# Tuning a minibinder against an Aeromonas HEPN nuclease

Target, a HEPN family nuclease from Aeromonas (possibly one domain of it): MPTPNNKIIAKLYVSVLIPWEKHIKYLEPKGIFDIRSKEFLKFKRAASLAIRSVDNSTDAHETILAHLTSQLPPQNIVIVLKGDSSIARCIFRHLRNSIAHGNIEAIKIKNNNYVKFIDINPRNENHNFIMILRTRNLEHFISALMTTIKESPLAFIDVT

Starting minibinder, 66 residues: MKLSAEEMVEEIYQMLKKMKKEGKDGEKDRGELIAEALDKYKENFEYYEPSEYIVPFGEEIFEEDE

Modelled complex:
Amino acid sequence: MPTPNNKIIAKLYVSVLIPWEKHIKYLEPKGIFDIRSKEFLKFKRAASLAIRSVDNSTDAHETILAHLTSQLPPQNIVIVLKGDSSIARCIFRHLRNSIAHGNIEAIKIKNNNYVKFIDINPRNENHNFIMILRTRNLEHFISALMTTIKESPLAFIDVT
Amino acid sequence: MKLSAEEMVEEIYQMLKKMKKEGKDGEKDRGELIAEALDKYKENFEYYEPSEYIVPFGEEIFEEDE
């Protein structure tokens, strides 16, 4: 099973895992995350990213497995179990879990490189999350995901 | 002392390389590395701005370094 090189893993630790562990997980789970931020919607359109949230663990597991076993062409996609928090926070948390557990796969199809992230609930072995993304889009995805956090004006300086 | 995002990446990269050379690739080994990094860089995150820690990722490195 090909995994990303260690430099990419280190970058995921610095840009996603450590920020989640030290700051983001302590933020209010519903009121300050908005998957419809301007920059995230712009990225979603530019990258043709499909996002599908699923309301319960069994349905999420079945939906993800159906996608993994399909013969469809690869696409930029997130399938995520939606919990009691916003979709953006759920994506952040599951992405962090995938990184922490090492459930990351490097995929090459024809001339295109993809990264695949998977989060599996260890208690019932249900798939809770999958993200497949062109590697060229990974940095911008992370940056766009960060814009879904509505912090106080003092924490973010509006762009000019 | 606050490190740049690029400096943290390099240090963590060296930790990952050492772990791989020692044959330590289990979930416990990753957890220990993560805990070490979280403790080592705790001052970086006292006044945290998420955008400061986003680094360039590149496109084509994944498969060739396995």

The site centers on a helical stretch of the target, from N6 to K22. The binder lays two helices against it and reaches target H101. A long binder loop then runs past target P19 and H23, sets F57 among target I8, L12, L138 and I142, and ends near target N5 and A106.

All structures and binding outcomes here come from computation, not measurement. Each variant is compared with the parent sequence, the best design up to that point. Mutations are always in the binder and come in pairs, so their separate effects can only be inferred.

## 1. Y48->F and E60->N

Predicted binding is improved, and this variant becomes the parent sequence. Without its hydroxyl, the ring at 48 keeps target P19 and H23 and also reaches I24 and L154, a greasy patch that plausibly suits phenylalanine better. Position 60 makes no steady contact before or after, while its binder neighbor I61 gains contact with target I8.

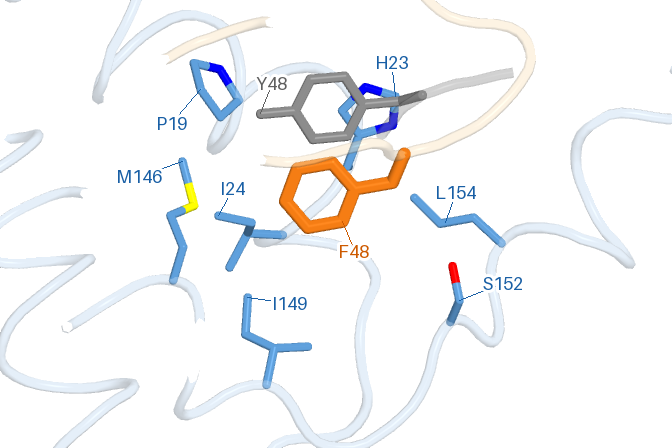
Y48->F beside target P19, H23, I24 and L154, with the old side chain gray, the new one orange and target residues blue. The close-ups each come from a single predicted structure, whose polar contacts are dashed; the discussion ignores those that don't recur across predictions.

## 2. L16->F and F57->R

This pair is expected to reduce affinity sharply, and the parent stays. In the parent, L16 rests on target I9 and A10, and F57 nestles among target I8, L12, L138 and I142. The variant has no reliable pose, but a charge in that hydrophobic pocket is a likely cost, and a ring may crowd position 16.

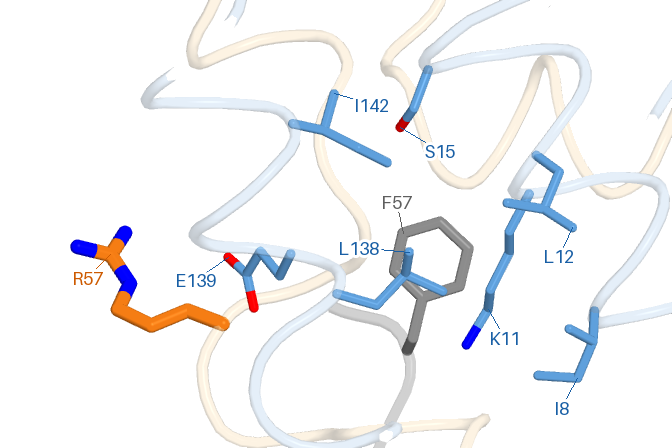
F57->R overlaid on the parent's pose, among target I8, L12, L138 and I142.

## 3. L38->Y and D65->E

The variant is a much poorer predicted binder and is dropped. Tyrosine at 38 keeps target I18 but loses leucine's contact with K22. Glutamate at 65, one carbon longer than aspartate, gives up a hydrogen bond to the backbone of target N6. Both positions may need a side chain of the original size.

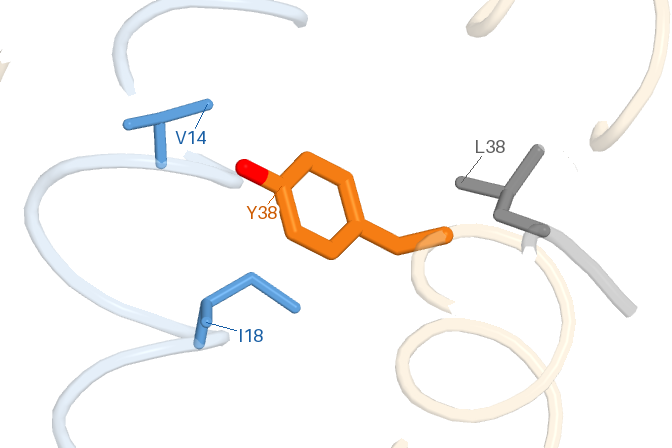
L38->Y near target V14 and I18, with the parent overlaid on the variant's pose.

## 4. M8->L and Y13->D

These mutations are predicted to destabilize the complex severely, so neither is kept. The binder adopts a different pose. L8 only grazes target A10, where methionine lay against V14, and D13 loses tyrosine's packing on target N6 and K7. A short carboxylate probably cannot replace the ring's broad surface.

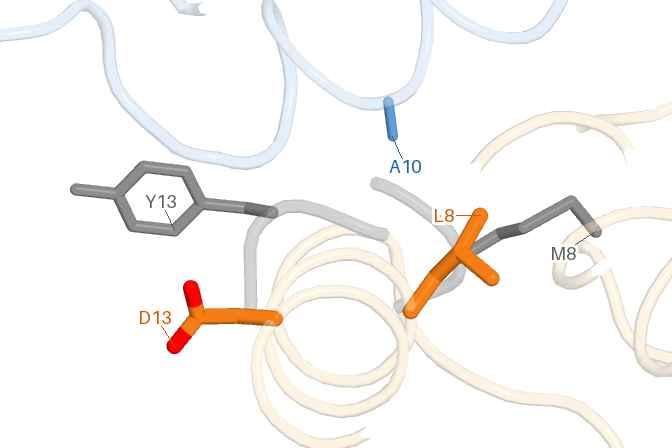
M8->L and Y13->D near target A10, with the parent overlaid on the variant's pose.

## 5. D39->S and F48->L

Predicted binding is greatly reduced, leaving the parent in place. No dependable pose emerges. Binder D39 has no steady target contact in the parent, so suspicion falls on losing the F48 ring from target P19, H23, I24 and L154, though an indirect role for D39 remains possible.

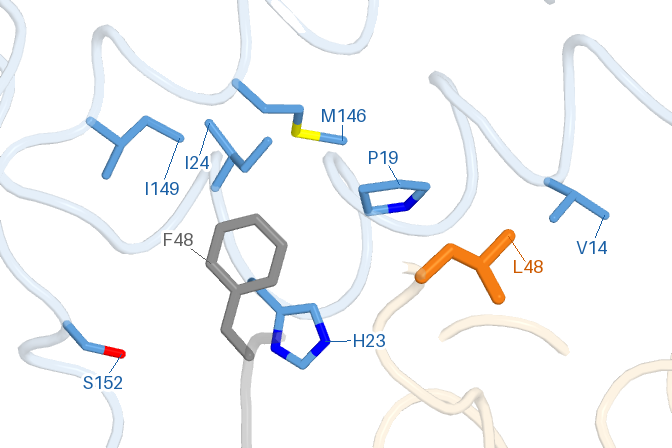
F48->L overlaid on the parent's pose, near target P19, H23 and I24.

## 6. F45->L and V55->F

The pair is predicted to weaken binding and is set aside. L45 keeps target I18 and K22 and adds H23, including a backbone hydrogen bond. F55 adds target V14 to valine's contact with K11. Binder F57 loses target S15, but the contacts do not clearly explain the decline: touching more residues need not mean fitting better.

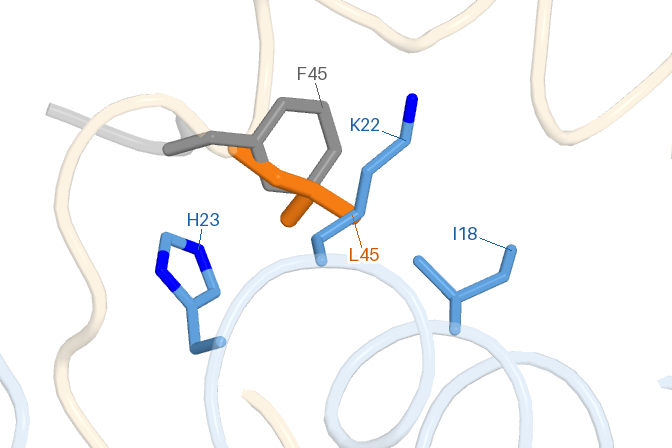
F45->L beside target I18, K22 and H23.

## 7. I54->A and E63->M

A large drop in affinity is expected, and the parent is retained. I54 covers target I142, S143 and M146, whereas alanine holds none of them and probably leaves this largely nonpolar surface bare. Position 63 also trades its backbone hydrogen bond to target N5 for a glancing touch.

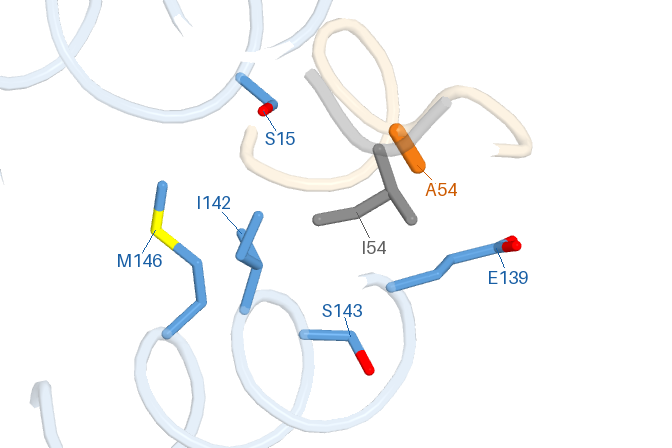
I54->A facing target I142, S143 and M146.

## 8. F48->Y and Y53->F

This variant is a poorer predicted binder and is not kept. With its hydroxyl restored, residue 48 leaves target P19, I24 and L154 and merely brushes H23, supporting the reading of variant 1. F53 preserves the backbone hydrogen bond to target S15 and adds contact with P19, so position 48 seems the likelier cause.

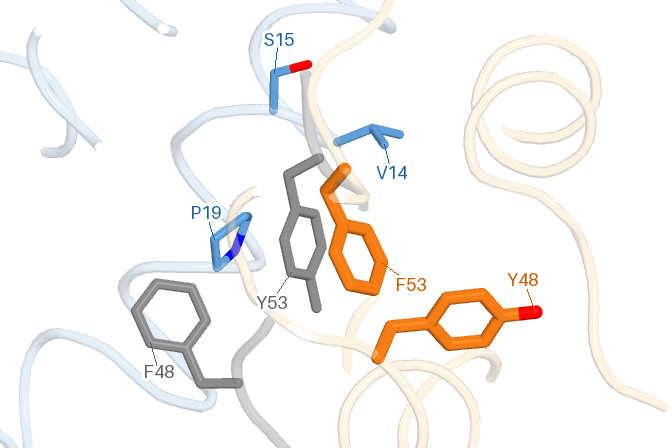
F48->Y and Y53->F near target V14, S15 and P19, with the parent overlaid on the variant's pose.

## 9. I12->V and E63->N

Predicted binding is essentially unchanged, so the parent stands. Valine, smaller but still branched and nonpolar, keeps target A10 and Y13 and adds V14. N63 rests against target N5 in place of a backbone hydrogen bond. Both positions appear to have some latitude.

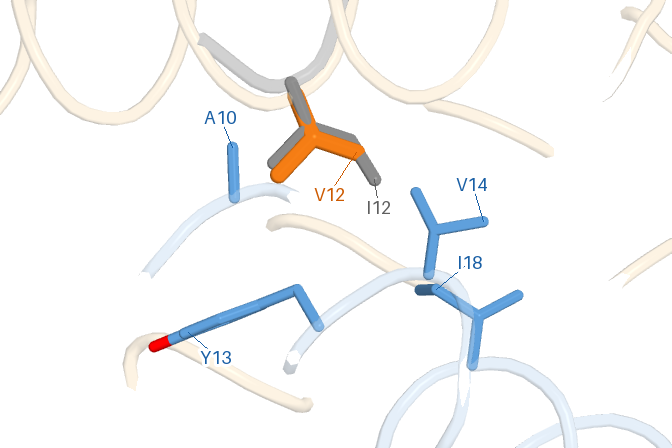
I12->V beside target A10, Y13 and V14.

## 10. V9->I and Y13->F

These mutations are expected to reduce affinity greatly and are discarded. In the parent, V9 lies against target K11 and V14, and binder Y13 against target N6 and K7. The variant cannot be placed with confidence, leaving it unclear whether the added methyl or the missing hydroxyl matters more. Even conservative changes can be costly.

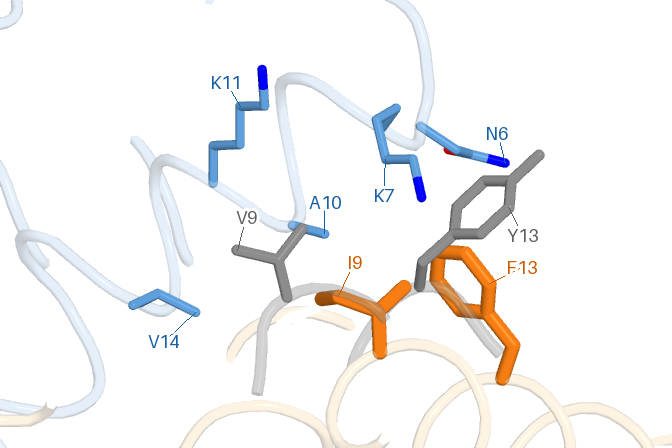
V9->I and Y13->F overlaid on the parent's pose, near target N6, K7, K11 and V14.

## 11. I54->Y and V55->R

The complex is predicted to be strongly destabilized, and the parent remains. Y54 keeps target S143 and M146 but loses I142. R55 loses target K11, whose positive charge may repel it. The pose shifts, pulling binder P50 off target M146 and binder F57 off target L12, which suggests this stretch has little room for bulk.

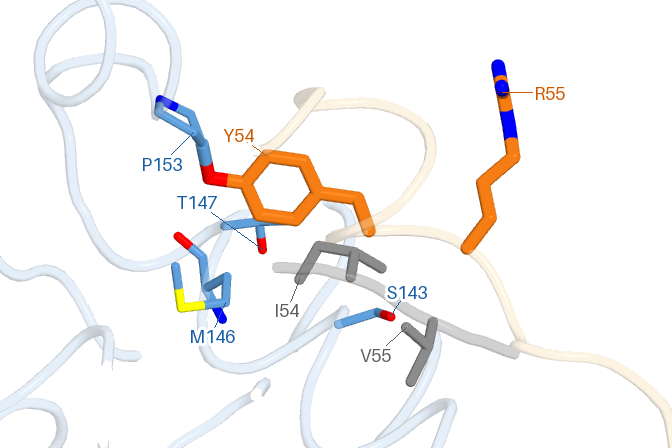
I54->Y and V55->R near target S143 and M146, with the parent overlaid on the variant's pose.

## 12. F48->L and E63->V

Predicted binding is reduced, and neither mutation carries forward. V63 retains the backbone hydrogen bond to target N5, which needs no particular side chain. L48 only skims target H23 and loses P19, I24 and L154. As in variant 5, leucine seems unable to span the surface that phenylalanine covers.

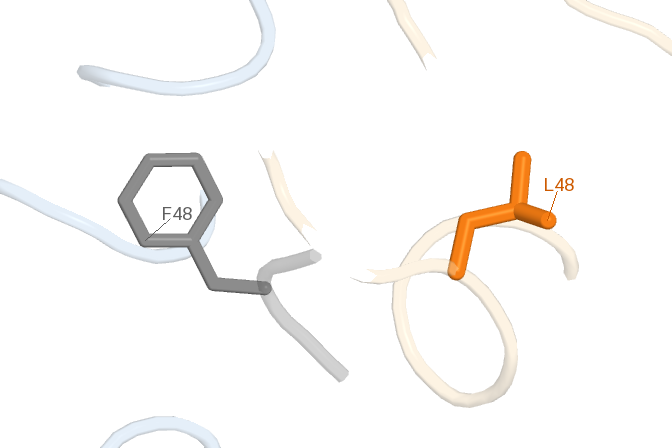
F48->L with the parent overlaid on the variant's pose, and no target residue close enough to draw.

## 13. Y13->E and E46->R

This pair is predicted to weaken binding substantially and is dropped. E13 loses target N6 and K7, R46 loses a marginal contact with target D158, and the binder takes a different pose. Both new charges look complementary on paper, yet neither forms a salt bridge. As in variant 4, an acid appears a poor substitute for binder Y13.

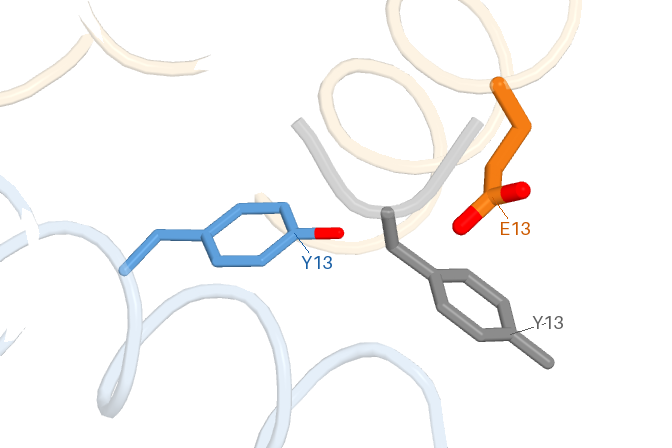
Binder Y13->E near the target's own Y13, with the parent overlaid on the variant's pose.

## 14. F57->L and D65->E

Affinity is expected to fall, so the parent is kept. L57 holds target K11, L138 and E139, adding a backbone hydrogen bond to E139, but loses I8, L12, S15 and I142. Leucine is suitably hydrophobic but probably too small for the pocket. E65 again loses the bond to target N6 and may share the cost.

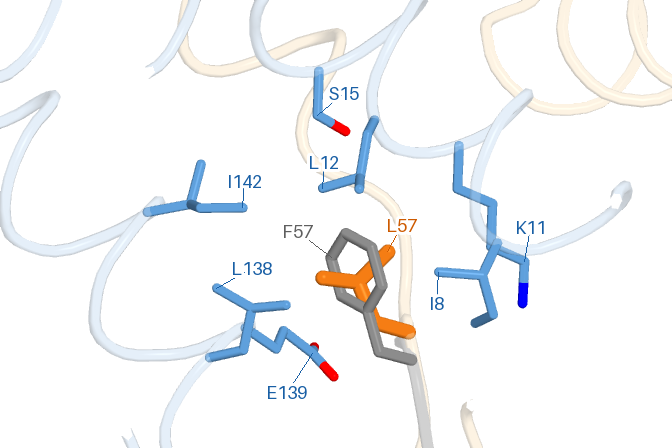
F57->L among target I8, K11, L12, L138 and I142.

## 15. L16->M and F45->D

Predicted binding stays about level, and the parent is not replaced. Flexible methionine keeps target I9 and A10 and adds N6 and Y13. D45 exchanges packing on target I18 and K22 for a salt bridge with K22, while binder Y41 picks up I18. Position 45 may not need a ring, although gains and losses could be cancelling.

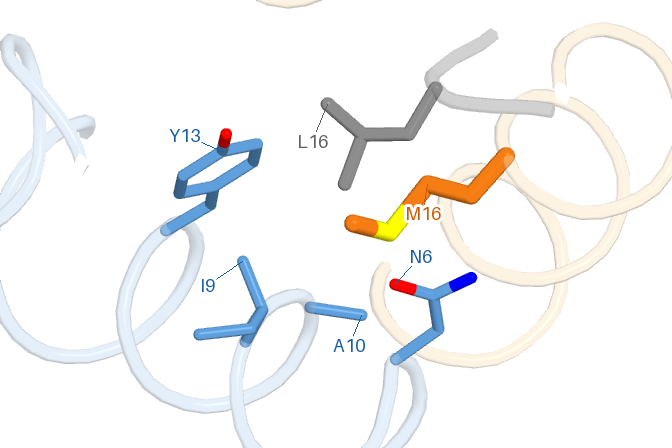
L16->M beside target N6, I9, A10 and Y13.

## 16. Y47->N and I61->V

The variant is a better predicted binder and becomes the parent sequence. V61 keeps target I8, A106 and T135, adds N113, and forms a backbone-to-backbone hydrogen bond with N5. The smaller side chain may let the chain settle closer. N47 gives up target D158, but binder F48 gains target I18 and K22, and binder P50 gains H23, so either mutation could contribute.

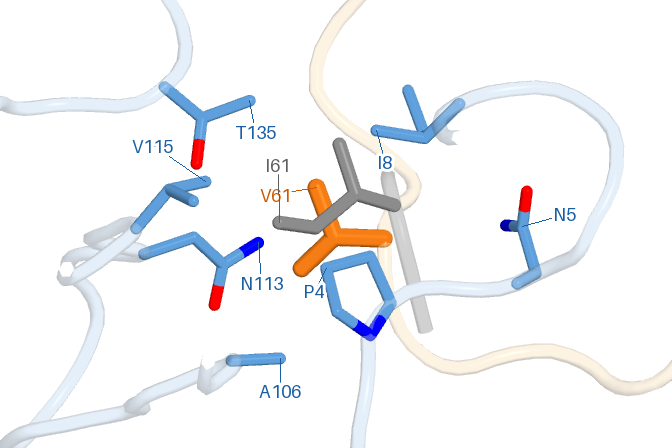
I61->V among target N5, I8, A106, N113 and T135.

## 17. P50->K and Y53->F

Predicted binding is greatly reduced, and the new parent holds. K50 loses proline's contacts with target H23 and M146, and F53 loses target V14 and S15. The pose shifts, bringing binder E32 near the like-charged target E21. Since F53 keeps its S15 bond in variant 8, losing proline's rigidity is the likelier trigger.

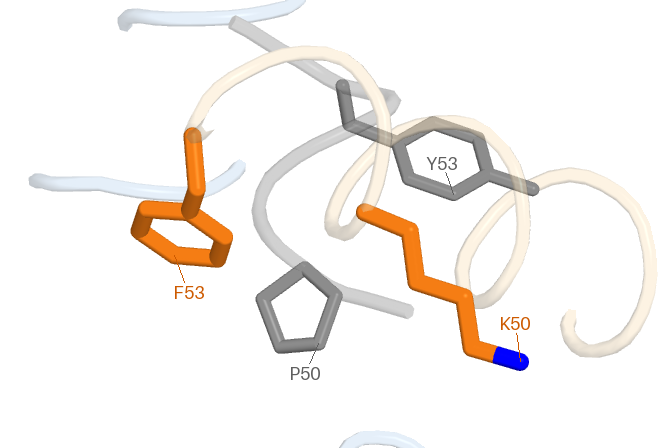
P50->K and Y53->F with the parent overlaid on the variant's pose, and no target residue close enough to draw.

## 18. L16->A and V61->L

These mutations are predicted to destabilize the complex markedly and are not retained. A16 keeps target N6 but no longer reaches I9 or A10. L61 gains target V115 while losing N113 and the backbone bond to N5. Alanine probably leaves a gap, and leucine may prop the binder's tail away from the target.

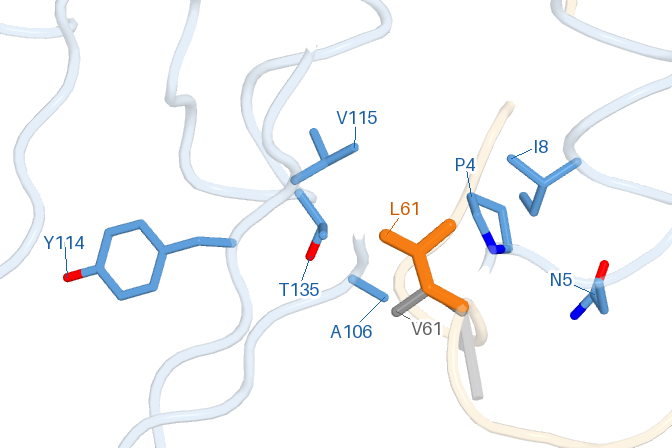
V61->L among target N5, I8, A106, V115 and T135.

## 19. L16->V and D65->F

This variant is a far poorer predicted binder, so the parent stays. No trustworthy pose is found. Valine is shorter and less helix-friendly than L16, which reaches target N6, I9 and A10. Phenylalanine cannot make the side-chain hydrogen bonds of D65 to target N6. Either loss could be responsible.

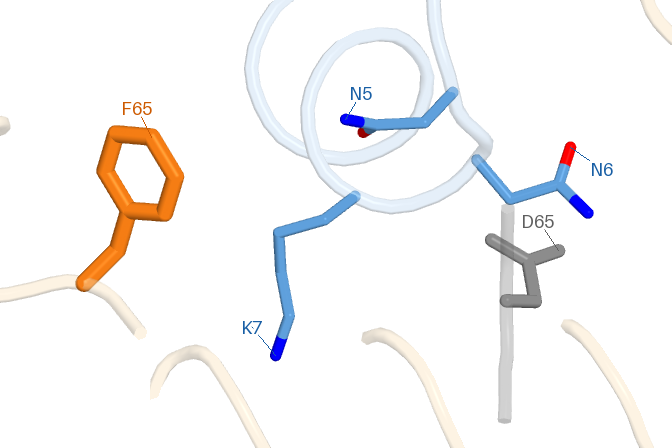
D65->F overlaid on the parent's pose, near target N5, N6 and K7.

## The resulting design

The best design overall is variant 16: MKLSAEEMVEEIYQMLKKMKKEGKDGEKDRGELIAEALDKYKENFENFEPSEYIVPFGENVFEEDE

It carries Y47->N, Y48->F, E60->N and I61->V. It is predicted to bind far more strongly than the starting design, with a confidently modelled interface.

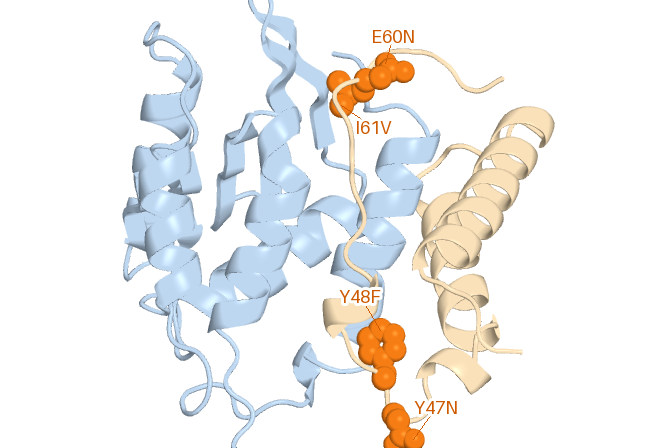
The final complex, with the target pale blue, the binder pale orange and side chains that differ from the start as orange spheres.

## What the target wants

The predictions favor closely fitted hydrophobic side chains along the binder's loop. Phenylalanine suits position 57, in the pocket of target I8, L12, L138 and I142, and position 48, against target P19 and H23. Isoleucine at 54 covers target I142 and M146, supported by proline at 50 and compact valine at 55. Valine at 61 fits beside target I8 and A106 while its backbone bonds to N5.

On the binder's helices, they favor tyrosine at 13 against target N6 and K7, leucine or methionine at 16 over target I9 and A10, and leucine at 38 beside target I18. In the tail, short, polar D65 matches target N6. Binder positions 12, 45 and 63 appear to tolerate some substitutions.

With the caution that every mutation has a partner, the predictions argue against new charges at binder positions 13, 50, 55 and 57, shrinking 16, 48, 54 or 57, restoring the hydroxyl at 48, and enlarging 38, 54, 55 or 65.